The starting design is a 92-residue minibinder with three helices, modelled against a HEAT repeat domain-containing protein from Actinomycetes. All structures here are predictions, and every binding outcome is computed from them rather than measured.

Target: MNNVARILIDSVYWASLRSDSGSAVGVPQALWDLFSASSEDAAEAAYWRIDNEVIVQGQLHEAAVPTLEILLCMAVSVPSGAVRRTVAELIQQMVFGQPHPSEMALGNSDIASECQRLARGAIWVFYDWLSDGDSDVRQLAILILRKVEPDARRWALVMGVRREVDKAEGVQRIFSEIDRGLY

Starting design: MSRRKGKVSRRAKRAWDAAANKAFERAQELAEEGEDPDEIVEEAMETFAEILEGLFETLDEDELEKILDELAEHYVDDIEDLAESLKERLRQ

A model of the two together, with the target as the first chain:
């Protein structure tokens, strides 16, 4: 785990943050286990321990924001493989999420835009991931950029090329689904 | 659940969440247009079903049935919760 991610994890008062179970105290260990995972099964277990607290069923809780910031910090360091794929999946879920009704009731309607703003700060990581050897990572990068790229001209230019050169079935399906308004 | 009993893929979860978010967006659009709340929820849930079906279009009938059964087993309360959340927001 890189030094900044460690500082960010330690700086957060997880017990004070709202999450699905009512306490985000388990999230920092789940993040450590994710970044330390040496197998797909370990990454998968960590994924659900994070997802079930901060982005349950696409609905963002307060704890999602610092969790996403740490994931973005680590995104520059995680090598291609199961850990990167899992980090990408979590980022994609949070970027597409909507505030949980309990957060809306508290006036926290900006959680989704805050997640998108944070991810936009790491935009070049996702452009780099368009060349990842894992087609799942490339699919997730396209979805993330679909949501956070503010420059329509850059989007059209880059994705125009990626549509032509990336013939992976899953990638072409993602482009088709975007064109049909499904994403 | 931290483990979906080993049956539900992240692709299925991603599709479910995307469909739910589209339903929420549709409801918001219709509410801004002043539509009747009960009609809005009905249309949003139709959008949910359409988006989810479109995202699973490459699955054959047996694969689709299996994934839908796994999602229903795991998400059954969330379907009702989504509809109720839409209703409550629109009535406020």
């Amino acid at each position: 785990m890189n030094n900044v991610a460690r500082i960010l994890i330690d700086s957060v008062y997880w017990a004070s943050l709202r999450s699905d179970s009512g306490s985000a105290v388990g999230v920092p260990q789940a993040l450590w286990d994710l970044f330390s995972a040496s197998s797909e099964d370990a990454a998968e277990a960590a994924y659900w321990r994070i997802d079930n607290e901060v982005i349950v069923q696409g609905q963002l809780h307060e704890a999602a924001v610092p969790t996403l910031e740490i994931l973005l910090c680590m995104a520059v360091s995680v090598p291609s493989g199961a850990v990167r794929r899992t980090v990408a999946e979590l980022i994609q879920q949070m970027v597409f999420g909507q505030p949980h009704p309990s957060e809306m009731a508290l006036g926290n309607s900006d959680i989704a835009s805050e997640c998108q703003r944070l991810a936009r700060g790491a935009i070049w990581v996702f452009y780099d991931w368009l060349s990842d050897g894992d087609s799942d990572v490339r699919q997730l990068a396209i979805l993330i950029l679909r949501k956070v790229e503010p420059d329509a001209r850059r989007w059209a230019l880059v994705m125009g090329v990626r549509r032509e050169v990336d013939k992976a079935e899953g990638v072409q399906r993602i482009f088709s689904e975007i064109d049909r308004g499904l994403y | 659940m931290s483990r979906r009993k080993g049956k539900v893929s992240r692709r299925a979860k991603r599709a479910w969440d995307a469909a739910a978010n589209k339903a929420f967006e549709r409801a918001q659009e219709l509410a801004e247009e002043g539509e009747d709340p009960d009609e809005i929820v009905e249309e949003a849930m139709e959008t949910f079903a359409e988006i989810l079906e479109g995202l699973f279009e490459t699955l054959d009938e047996d694969e689709l049935e299996k994934i839908l059964d796994e999602l229903a087993e795991h998400y059954v309360d969330d379907i009702e919760d989504l509809a109720e959340s839409l209703k409550e927001r629109l009535r406020q």

The binder's first helix makes most of the contacts, running from Arg10 and Lys13 beside target Tyr47 to Ala18 and Lys22 against target Tyr183. Its second helix covers target Leu182, and its third reaches target Gln57 and Pro101. This design is the first parent sequence.

The first variant is D17N, in the first helix, where Asp17 rests against target Gln57 and Gly58. The mutation is predicted to improve binding. Asn17 settles against target Gln93 and Phe96 instead, probably because a neutral amide is easier to bury there than a carboxylate. D17N joins the parent sequence.

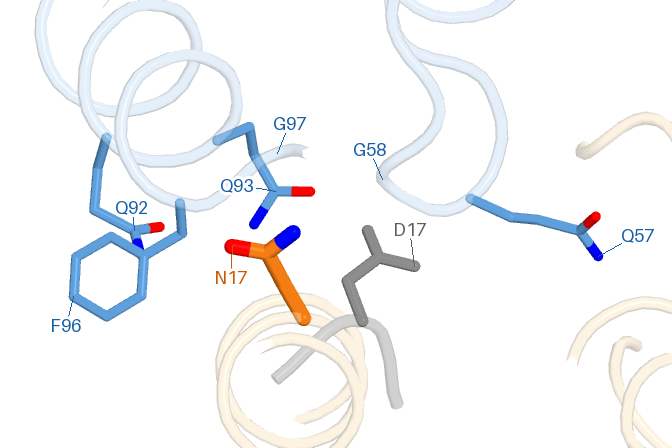
D17N near target Gln57, Gly58, Gln93 and Phe96, with the old side chain gray, the new one orange and target residues blue. In every panel, a dashed line is a polar contact in that particular model; the description keeps to bonds found in a majority of the models.

Next come K13S and L55M together. Lys13, in the first helix, lies against target Tyr47 and Trp48, hydrogen-bonding to the tyrosine and forming a salt bridge with Glu89. Leu55, in the second, contacts target Glu177, Leu182 and Tyr183. The pair is predicted to stabilize the complex. Ser13 only grazes Trp48, Met55 keeps Leu182 and Tyr183, and binder Arg4 gains contacts with target Asp20, Asn52 and Glu53. A smaller residue 13 may let the N-terminal loop settle, but neither mutation can be credited alone. Both are carried forward.

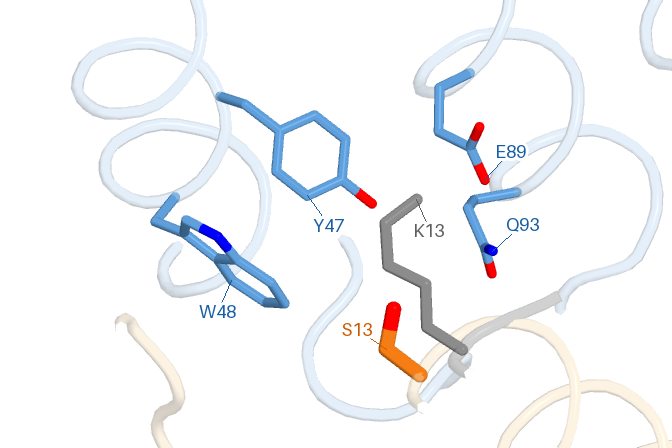
K13S beside target Tyr47, Trp48, Glu89 and Gln93.

I40V and G54E both alter the second helix. Ile40 has no consistent target contact, while the backbone of Gly54 hydrogen-bonds to target Arg180. This variant is predicted to bind much more weakly. Glu54 adds a salt bridge to Arg180 and touches target Leu182, yet the binder's loop loses contacts with target Trp48, Asn52 and Glu53. Val40 stays off the interface. Either mutation might disturb the binder's own packing, and both are dropped.

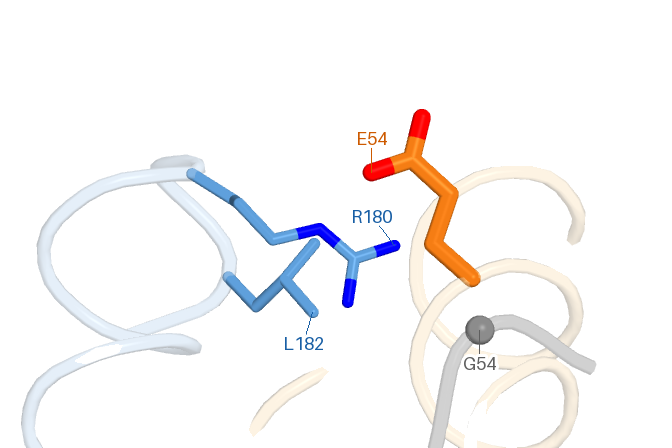
G54E with target Arg180 and Leu182.

The following variant combines R3K and S85N. Arg3, in the N-terminal loop, makes a backbone hydrogen bond to target Gln57, and Ser85, in the third helix, lightly touches target Gln59 and Pro101. Together they are predicted to impair binding. Asn85 gains a hydrogen bond to Gln59, but Lys3 only brushes Gln57 and binder Arg4 loses its salt bridges. A loosened loop may be the cost, and the parent sequence stands.

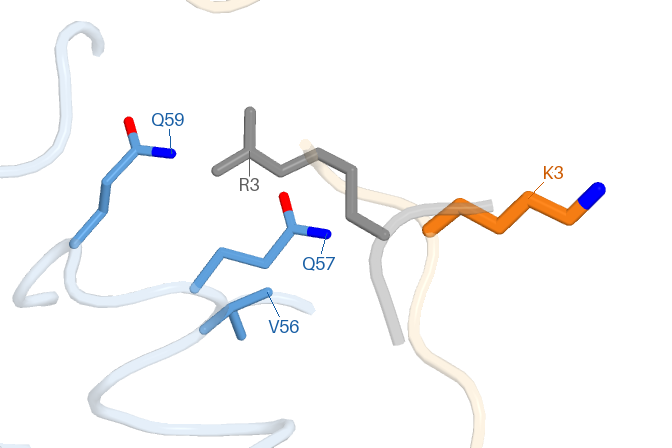
R3K near target Val56, Gln57 and Gln59.

A20V changes a first-helix alanine with no lasting target contact. It is predicted to be deleterious. Val20 does not engage the target either, and binder Arg4 lets go of target Asp20, Asn52 and Glu53. The β-branched valine may suit the helix less well than alanine, though local contacts offer no explanation. Ala20 stays.

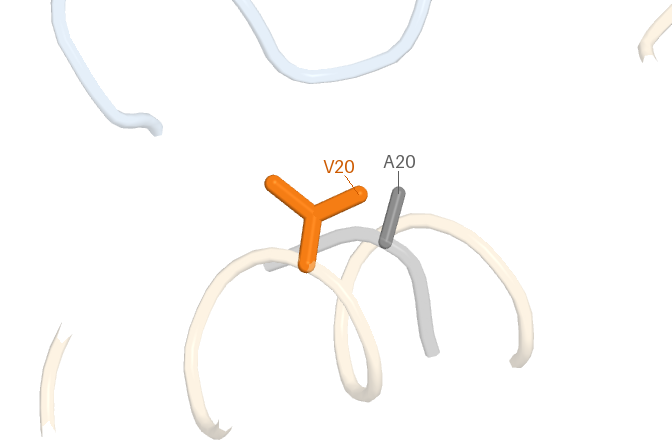
A20V, with no target residue close enough to be drawn.

In the second helix, I51T replaces an isoleucine that leans on target Leu182. The variant is predicted to bind more tightly. Thr51 hardly reaches Leu182, but binder Lys22 now lies against that leucine and hydrogen-bonds to the backbone of target Gly181, while binder Trp16 meets target Gln57. The smaller side chain plausibly makes room for the first helix to seat better. I51T enters the parent sequence.

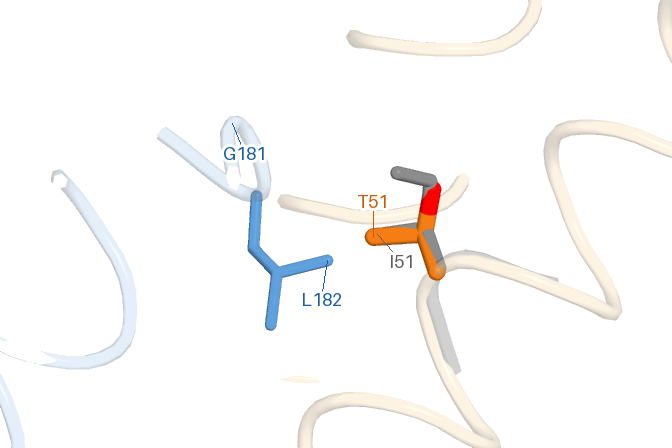
I51T beside target Gly181 and Leu182.

N17S returns to position 17, where the asparagine now sits against target Gln57, Gly58 and Gln93 and hydrogen-bonds to Gln93. The mutation is predicted to destabilize the complex markedly. Ser17 makes only glancing contact with target Gln92, Gln93 and Phe96. Serine is neutral too, but seems too short to span the site, so Asn17 is retained.

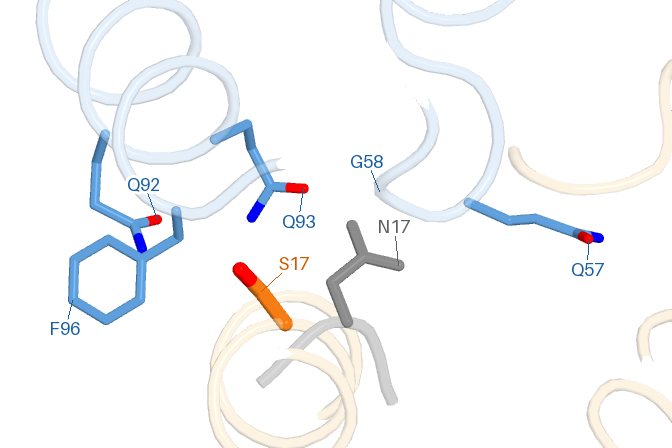
N17S among target Gln57, Gly58, Gln92, Gln93 and Phe96.

R3K is then made alone, at the loop arginine whose backbone bonds to target Gln57. It is predicted to impair binding. Lys3 skims target Val56 and Gln57 without that bond, and binder Trp16 also leaves Gln57. Since the charge is unchanged, arginine's shape or guanidinium group may help position the loop. The parent sequence keeps Arg3.

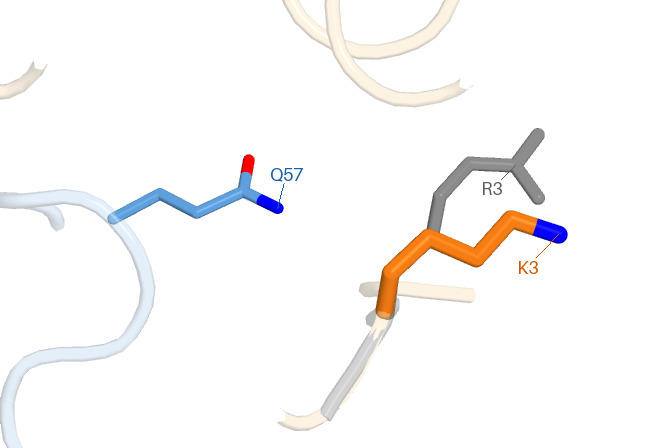
R3K next to target Gln57.

Another variant pairs R10N with R89L. Binder Arg10, early in the first helix, lies along target Tyr47 and Glu89, and binder Arg89, in the third, touches target Met104. The combination is predicted to be strongly deleterious. Leu89 still meets Met104, whereas Asn10 keeps Glu89 but loses Tyr47. Removing a long cation from an acidic patch is a plausible cause, although the two effects cannot be separated. Neither mutation is kept.

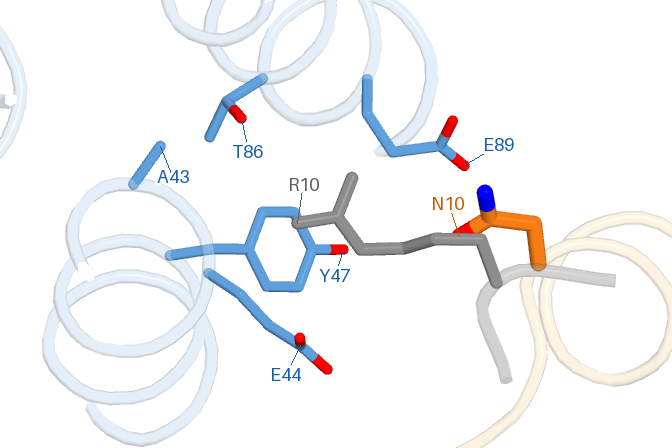
R10N with target Glu44, Tyr47, Thr86 and Glu89.

Q28K places a lysine further along the first helix, where Gln28 has no stable target contact. Binding is predicted to be much weaker. Lys28 just reaches target Gln98, and binder Arg3 loses its backbone bond to target Gln57. These small shifts do not account for so large an effect. The mutation is discarded.

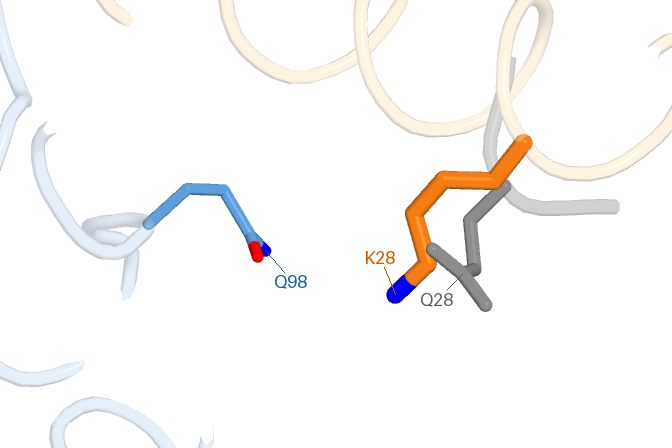
Q28K near target Gln98.

Back in the loop, R4Q replaces an arginine that rests on target Asn52 and forms a salt bridge with Glu53. It is predicted to impair binding severely. Gln4 has only faint contact with Asn52, and binder Thr58 and Glu63 both release target Arg173. The charge pair probably anchors the loop and may steady the whole binder. Arg4 remains.

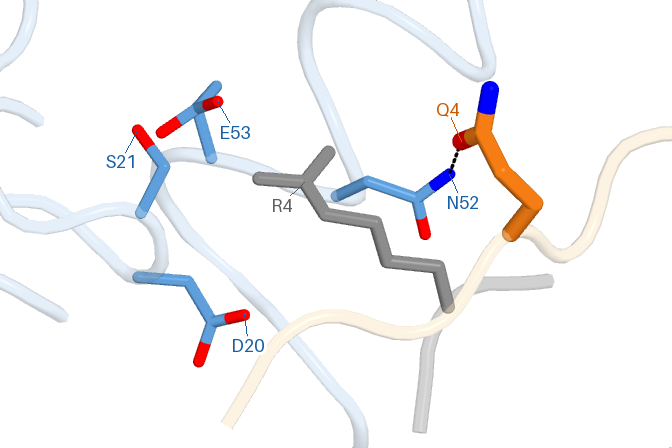
R4Q with target Asp20, Ser21, Asn52 and Glu53.

R10N is next combined with N17T. In the parent sequence, Arg10 contacts target Tyr47 and Glu89, and Asn17 bridges target Gln57, Gly58 and Gln93. This pair is predicted to destabilize the complex greatly. Asn10 again loses Tyr47, while Thr17 holds the Gln93 hydrogen bond and touches target Phe96 but leaves Gln57 and Gly58. Both variants containing R10N fare badly, which casts suspicion on it without clearing the threonine. Both mutations are set aside.

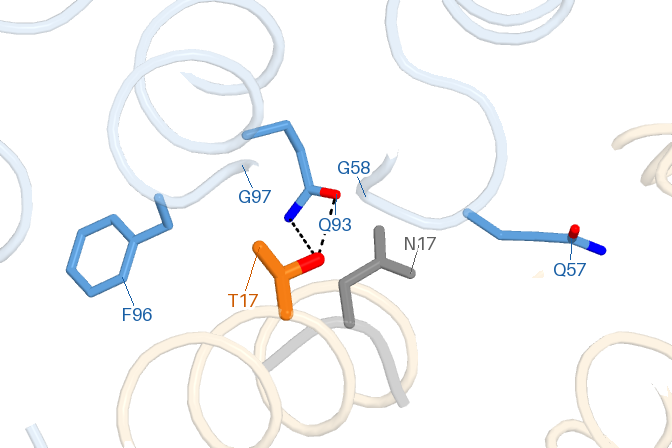
N17T among target Gln57, Gly58, Gln93 and Phe96.

R3S and K5I change the loop at two points. Arg3 makes its backbone bond to target Gln57, and Lys5 lies across target Trp48 and Gln57 with a backbone bond to Asn52. The variant is predicted to bind far more weakly. Ser3 scarcely meets Asn52, Ile5 has no persistent contact, and binder Ser2 loses target Asp20 and Val56. Without these long basic side chains the loop appears to lose its hold, so the parent sequence is unchanged.

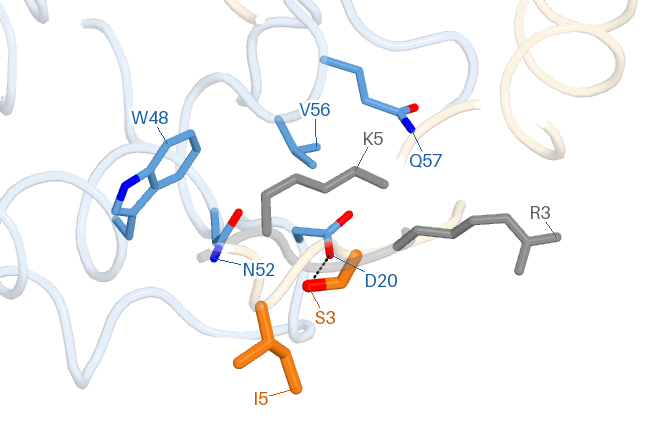
R3S and K5I near target Asp20, Trp48, Asn52, Val56 and Gln57.

S85N is now made alone, where Ser85 sits against target Pro101. It is predicted to be neutral. Asn85 keeps Pro101 and adds a hydrogen bond to target Gln59, perhaps too exposed to matter. This suggests that R3K drove the earlier loss when the two were paired. Ser85 is kept.

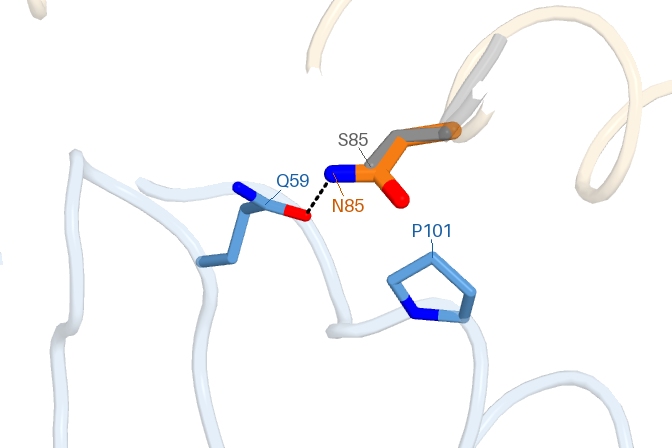
S85N beside target Gln59 and Pro101.

E88L changes a third-helix glutamate that also touches target Pro101. It is predicted to leave binding about the same. Leu88 makes the same contact, so this edge of the interface seems indifferent between charged and nonpolar side chains. The mutation is not adopted.

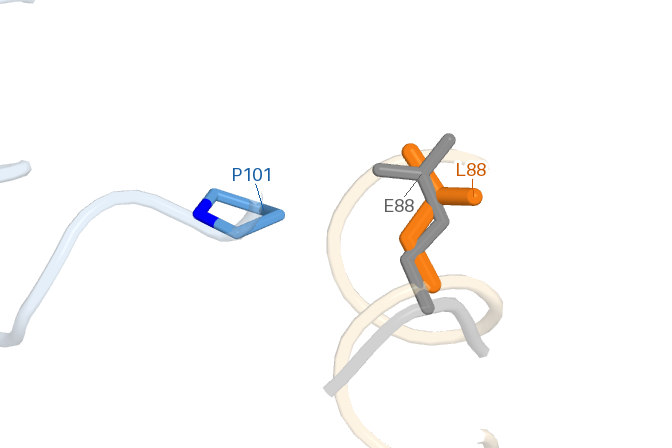
E88L against target Pro101.

The best design overall carries K13S, D17N, I51T and L55M, and is predicted to bind far more tightly than the start, with a confidently modelled interface.

Final design: MSRRKGKVSRRASRAWNAAANKAFERAQELAEEGEDPDEIVEEAMETFAETLEGMFETLDEDELEKILDELAEHYVDDIEDLAESLKERLRQ

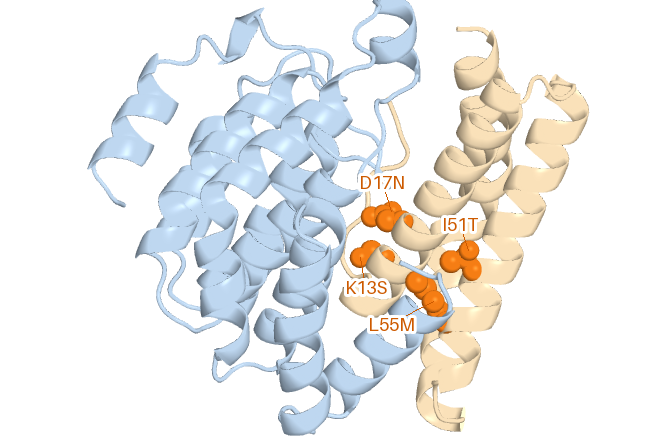
The final complex, with the target pale blue, the binder pale orange and side chains that differ from the start as orange spheres.

For this target, the predictions favor a basic N-terminal loop: binder Arg3 at target Gln57, Arg4 at Glu53 and Lys5 across Trp48. In the first helix they favor asparagine at 17 over aspartate or serine, reaching from target Gln57 to Gln93, and probably a long cation at 10, beside target Tyr47 and Glu89. Binder Arg14, Asn21 and Glu25 contact target Glu89, Phe96 and Lys147, though they were never varied. Around target Leu182 and Tyr183, the favored arrangement has binder Lys22 and Met55 packing closely and a modest threonine at 51. Serine at 13 is favored only as tested, together with Met55. Binder positions 85 and 88 appear tolerant.

The predictions argue against shortening or neutralizing the loop's basic residues, and against valine at 20 or lysine at 28. They also caution against judging a mutation by one added salt bridge or hydrogen bond, since such local gains came with unchanged or weaker predicted binding.